The target was a GIY-YIG nuclease superfamily protein from Hyphomicrobiales, possibly a single domain of it: MDGAYVYILKCADGSYYAGTARDGLQRRVDEHNAGSFGGYTALRRPVALVFSQWFERVTDAIAAERQIKGWSRAKRKL

The starting binder was a nanobody: DVQLVESGGGLVQPGGSLRLSCAASESTISSYSFAWYRQGPGEQRELVAVIFIGDDTLYADSVKGRFTISRDNAKNMVYLLMSNLRPEDTAVYYCNRQGLTPWGQGTQVTVSS

Co-folded model of the target and the binder:
């Protein structure tokens, strides 16, 4: 149906990035590592998938992503 | 083919502690990340804590310093130790595994005087 993953990547600097993907989770990770999204992950390559959770509704995945992005650790180096 | 069963909830006074358990039916939990979620009355399900492969952890700001996620690979158990509980921690708590979609029944935690 219209589901999506929320996912967390660990970046090369030890920081975390959260995103959503409707399908092709490995393809999404490959796109980050190719620099296709620019920005945060492109500057901190390589990135590795460390968590994912499927939600049957894409809106639930987006809500989870927003929650994780509000966490200080998900966006920070340490 | 994997089922996760939550337990350990109950009624506790503010400031109290509980340890929640998540029993996995499979024997290789060390190969996966796990997370605890919670859902209060009339609220969306909120991510609380994550334990990654290699045992790094992340916590929601609202529970950081009070809750600890851990696992025992030999027993196929994931835990959430909750300390200094507050009324706003009242919720049904769920565990889930990286890549696994079905939600369990959850376990009710009620913090009330």
């Amino acid at each position: 149906m219209d589901g999506a993953y929320v996912y967390i990547l660990k970046c090369a600097d030890g920081s975390y990035y959260a995103g959503t993907a409707r399908d092709g989770l490995q393809r999404r990770v490959d796109e980050h590592n190719a620099g296709s999204f620019g920005g945060y992950t492109a500057l901190r390559r390589p990135v590795a998938l460390v968590f994912s959770q499927w939600f049957e509704r894409v809106t639930d995945a987006i809500a989870a992503e927003r929650q994780i992005k509000g966490w200080s650790r998900a966006k920070r180096k340490l | 083919d994997v089922q996760l069963v939550e337990s350990g909830g109950g009624l506790v006074q503010p400031g109290g502690s509980l340890r929640l358990s998540c029993a996995a039916s499979e024997s290789t939990i060390s190969s996966y990340s796990f997370a605890w979620y919670r859902q209060g009355p009339g609220e969306q399900r909120e991510l609380v804590a994550v334990i990654f492969i290699g045992d790094d952890t992340l916590y929601a700001d609202s529970v950081k310093g009070r809750f600890t996620i851990s696992r025992d690979n030999a027993k196929n158990m994931v835990y959430l130790l909750m300390s200094n509980l507050r009324p706003e921690d009242t919720a049904v708590y769920y565990c889930n595994r990286q890549g696994l979609t079905p939600w369990g029944q959850g376990t009710q935690v009620t913090v009330s005087s």

The site spanned target strands carrying Y16 and V50 through F55, and a helix carrying Q67, I68 and W71. The binder's CDR loops lay mainly against the strands, while its framework reached both strands and helix. Numbering runs sequentially along each chain rather than by an antibody convention. All structures and outcomes here were computed, not measured.

## Mutant 1: Y32T

Changing Y to T at position 32, in CDR1, probably left binding unchanged, going by the prediction. Neither residue made a steady contact with the target, so the aromatic ring apparently had little to offer there. The starting design remained the current lead.

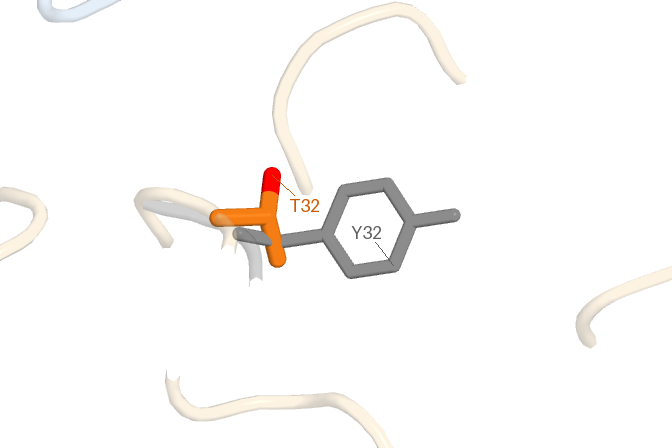
Y32T, with no target residue near enough to draw; close-ups show the old side chain in gray, the new in orange and target residues in blue. The close-ups each come from a single predicted structure, whose polar contacts are dashed; a bond that most other predictions lack is treated as absent in the text.

## Mutant 2: D56S

For D to S at position 56, in CDR2, the model expected binding to fall. The aspartate had formed a salt bridge with target K10, which a neutral serine cannot do. The mutant could not be placed reliably, so the lost charge was only a plausible cause. The lead stayed.

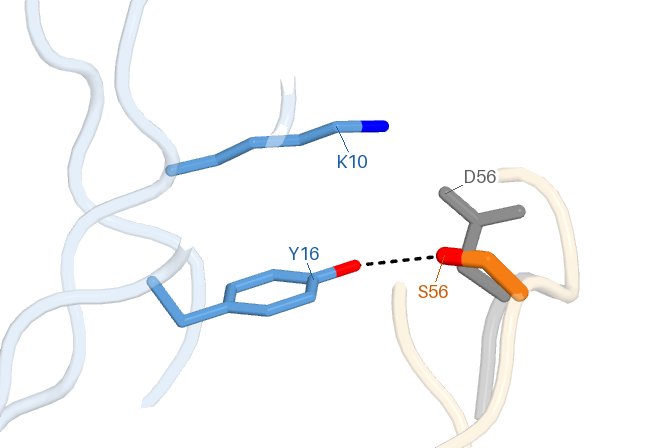
D56S, with target K10 and Y16.

## Mutant 3: R97A

R to A at position 97, in CDR3, was predicted to match the current lead. The arginine had only grazed target S52 and Q53, and alanine still brushed Q53. Binder L100, T101 and W103 lost contacts with target Q53, W54 and F55, respectively, at no evident cost. The change was not kept.

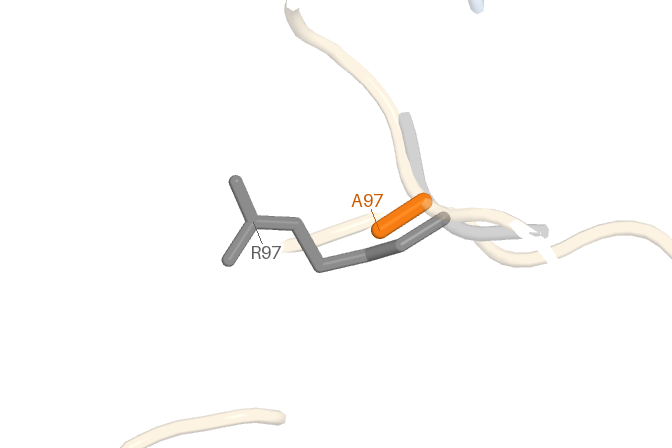
R97A, with no target residue near enough to draw.

## Mutant 4: Y59W

For Y to W at position 59, in CDR2, the computed verdict was neutral. Tyrosine had skimmed target W71, whereas tryptophan rested against target K77. A ring beside an exposed lysine often buries little surface, which may explain why the lead was not displaced.

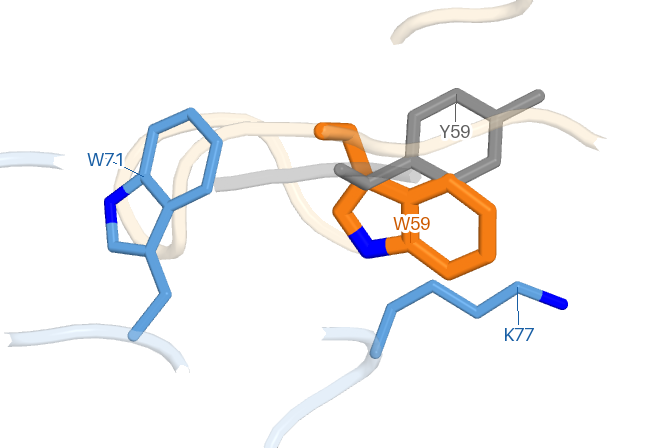
Y59W, with target W71 and K77.

## Mutant 5: D56I

With D to I at position 56, predicted affinity worsened. Isoleucine offered only hydrocarbon where aspartate had paired with the charge of target K10. No dependable pose emerged, and the change was dropped.

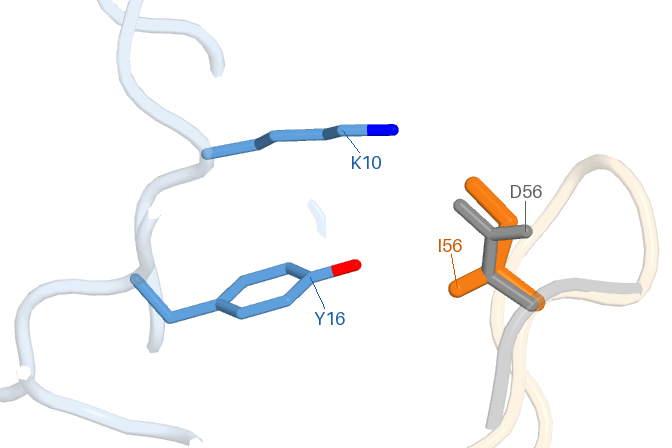
D56I laid onto the earlier design's pose, with target K10 and Y16.

## Mutant 6: D56F

Under D to F at position 56, modelled binding deteriorated. Phenylalanine could not reproduce the salt bridge to target K10, and its placement was uncertain. Small polar, branched and aromatic replacements had all fared worse, suggesting that the carboxylate mattered more than size. The lead kept D56.

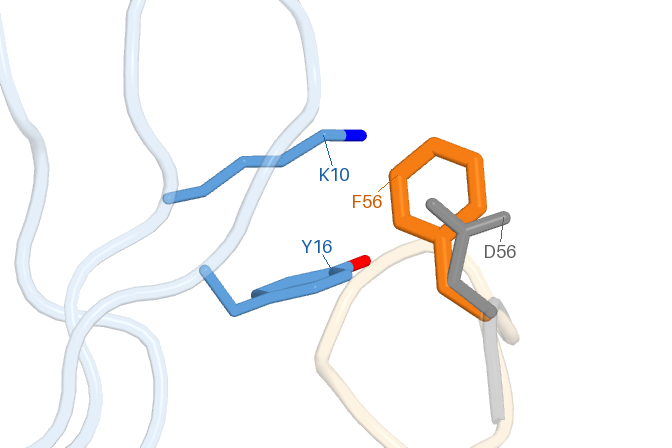
D56F laid onto the earlier design's pose, with target K10 and Y16.

## Mutant 7: G99D

The forecast for G to D at position 99, in CDR3, was unchanged binding. Glycine had made a backbone-to-backbone hydrogen bond with target S52, which aspartate merely brushed, and binder W103 lost its packing against target F55. The contacts did not explain why these losses were tolerated. The lead stayed.

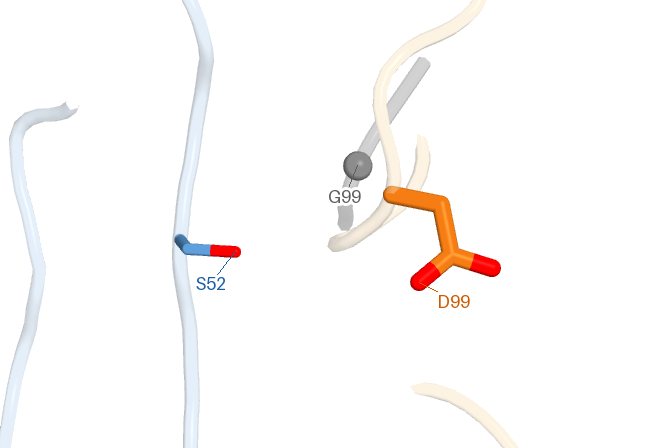
G99D, with target S52.

## Mutant 8: N96Q

For N to Q at position 96, in CDR3, the model expected binding to hold. Both amides packed against target Q53, so the extra methylene seemed to fit without adding anything useful. The starting design was still the lead.

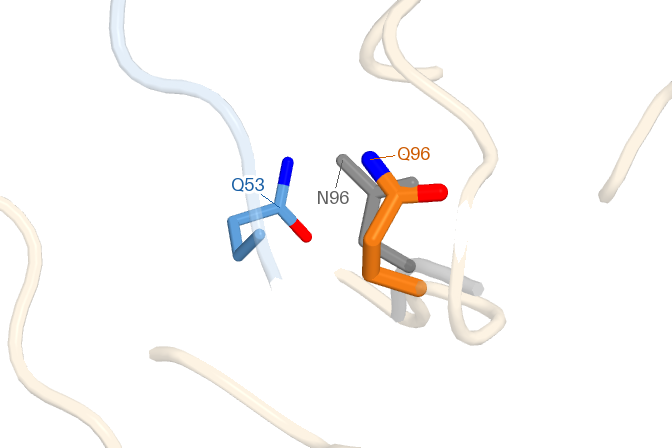
N96Q, with target Q53.

## Mutant 9: V50I

V to I at position 50, in the binder's CDR2, was a predicted improvement on the current lead. Valine had packed against target F51; isoleucine retained that contact and also reached target W71. Its additional carbon probably filled hydrophobic space between strand and helix while preserving valine's branched shape. This mutant became the lead.

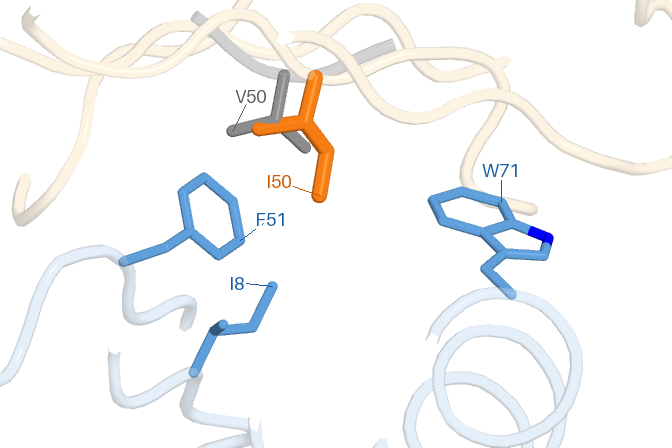
Binder V50I, with target I8, F51 and W71.

## Mutant 10: S33V

For S to V at position 33, in CDR1, the computed verdict was unfavorable. The serine had hydrogen-bonded to the backbone of target V50, while valine lay against target F51 instead. Binder F52 also lost contact with target I8, and binder D56 lost a hydrogen bond to target Y16. The missing hydroxyl or the added bulk may have unsettled CDR2, and S33 was retained.

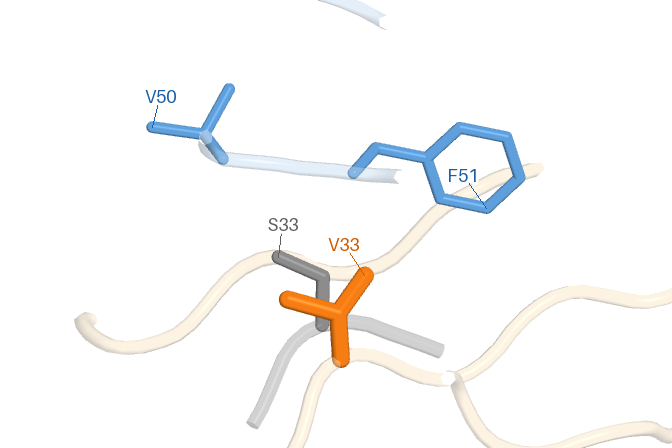
S33V, with target V50 and F51.

## Mutant 11: F52R

With F to R at position 52, in CDR2, predicted affinity worsened sharply. Phenylalanine had nestled against target I8, Y16 and V50, a largely hydrophobic patch. Arginine gave no trustworthy pose, but burying its charge there, near target K10, would likely be costly. The lead stayed.

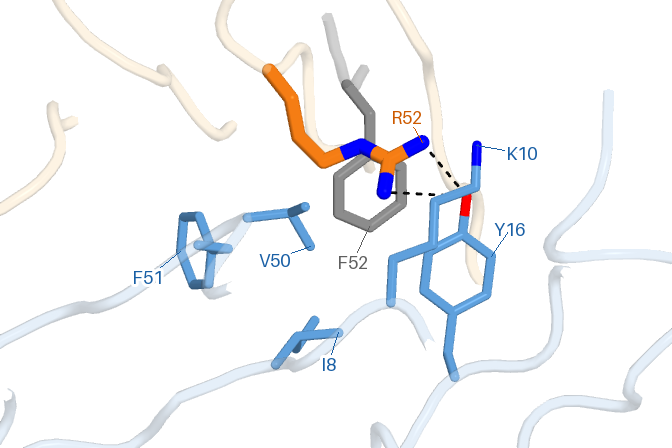
F52R, with target I8, K10, Y16, V50 and F51.

## Mutant 12: F52W

Under F to W at position 52, modelled binding declined. Tryptophan still met target Y16 and V50 but no longer I8, and binder Q98 came away from target F51. The larger ring system may have fitted the patch poorly. The change was discarded.

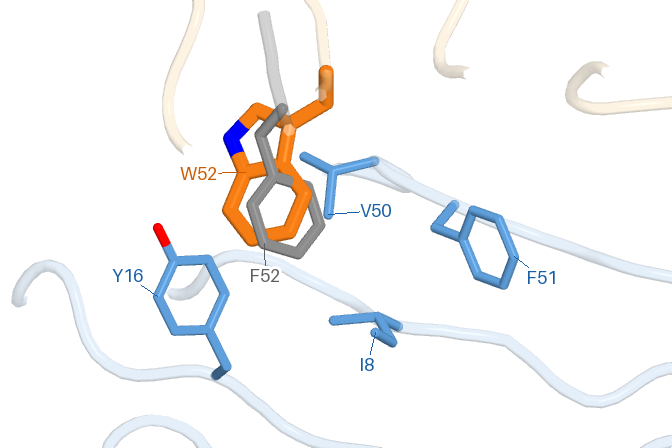
F52W, with target I8, Y16, V50 and F51.

## Mutant 13: F52Y

The forecast for F to Y at position 52 was much weaker binding, and the pose was unreliable. Tyrosine adds just a hydroxyl to the ring that had touched target I8, Y16 and V50. The patch presumably lacked either room or a hydrogen-bond partner for it. The lead was unchanged.

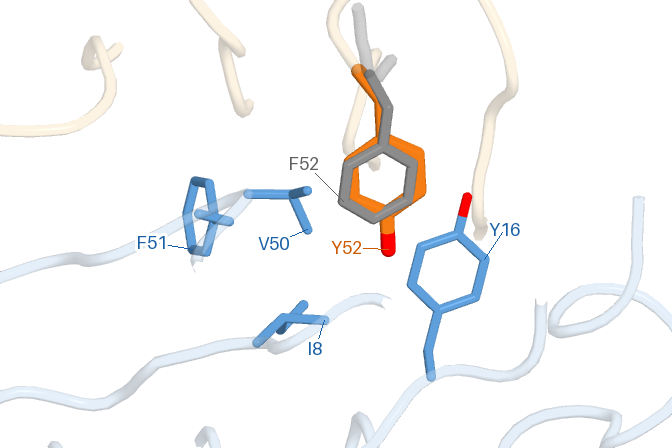
F52Y, with target I8, Y16, V50 and F51.

## Mutant 14: Q98G

For Q to G at position 98, in CDR3, the model expected binding to rise. Glutamine had packed against target F51, whereas glycine only skimmed F51, S52 and Q53. The gains came elsewhere: binder G99 formed a backbone-to-backbone hydrogen bond with target W54, binder L100 met target Y5, and binder L58 met target Y16. Glycine's small size and flexibility probably let the loop settle along the target strand. This became the lead, carrying I50 and G98.

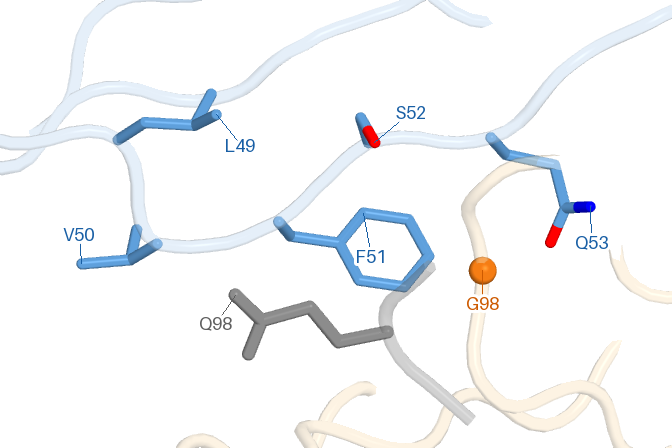
Q98G, with target L49, V50, F51, S52 and Q53.

## Mutant 15: F52L

F to L at position 52 was predicted to improve on the current lead. Leucine kept phenylalanine's contacts with target Y16, V50 and F51, though not I8. Binder L47 gained packing against target A64, and binder I50 against target I68. Meanwhile binder S33 traded its hydrogen bond to target V50 for packing against F51, and binder L58 left target Y16.

A smaller nonpolar residue may have let the binder sit closer to the helix, consistent with the poorer predictions for larger or more polar replacements, although those were made before G98. Leucine was carried forward.

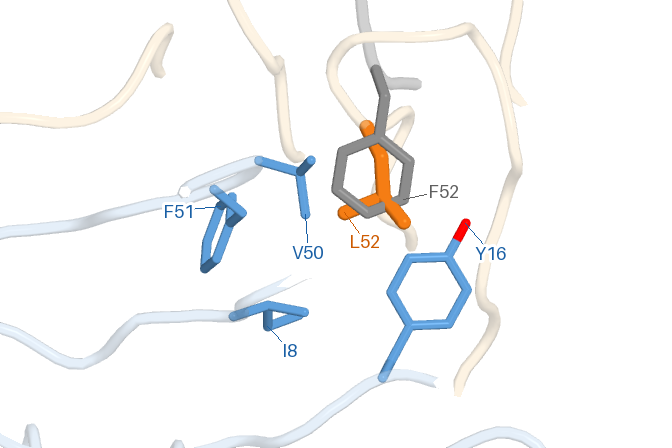
F52L, with target I8, Y16, V50 and F51.

## Mutant 16: I53M

For I to M at position 53, in CDR2, the computed verdict was unfavorable. Isoleucine had packed against target V50 and shared a backbone hydrogen bond with it; methionine held no steady contact. Binder S33 regained its bond to target V50, but binder I50 lost target I68 and binder L52 lost target F51. Branched isoleucine may have supported the strand-like backbone better than flexible methionine. The lead kept I53.

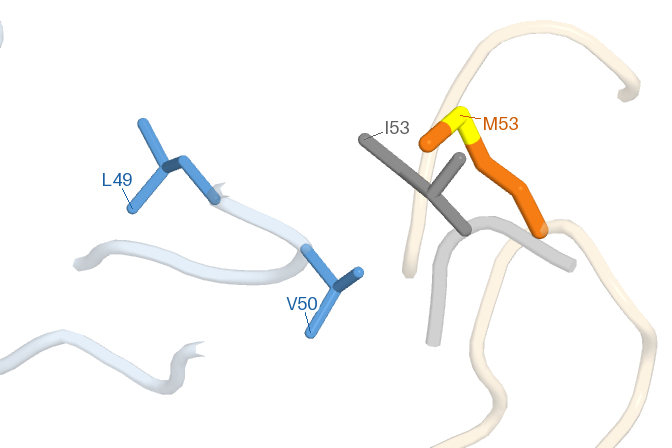
I53M, with target L49 and V50.

## The resulting design

The best design was mutant 15, combining V50I, Q98G and F52L: DVQLVESGGGLVQPGGSLRLSCAASESTISSYSFAWYRQGPGEQRELVAIILIGDDTLYADSVKGRFTISRDNAKNMVYLLMSNLRPEDTAVYYCNRGGLTPWGQGTQVTVSS

Its predicted binding was far better than that of the start, and its interface was modelled with confidence.

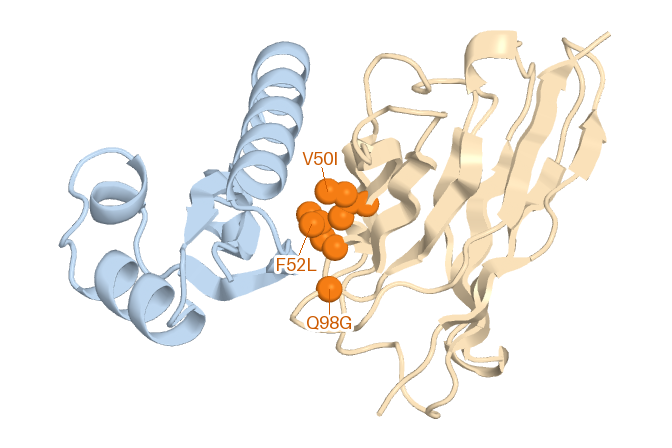
The whole final complex, with the target pale blue, the binder pale orange and side chains that differ from the start as orange spheres.

## What the target wants

The predictions favored compact hydrophobic side chains at the center: binder I50 against target F51, I68 and W71, and binder L52 against target Y16, V50 and F51. Backbone hydrogen bonds flanked them, from binder I53 to target V50 and from binder G99 to target S52 and W54. These went with a branched residue at binder position 53 and glycine at 98.

Serine was preferred to valine at binder position 33, and aspartate to every replacement tried at 56, although the final D56 engaged target Y16 rather than K10. Framework Y37 and W103 covered target Q53 and F55, Q44 bonded to target D60, and L47 lay along the helix; none of these was varied.

The changes tried at binder positions 32, 59, 96, 97 and 99 made little predicted difference. The predictions argued against removing the acid at 56, placing methionine at 53, and above all putting a larger, more polar or charged side chain at 52.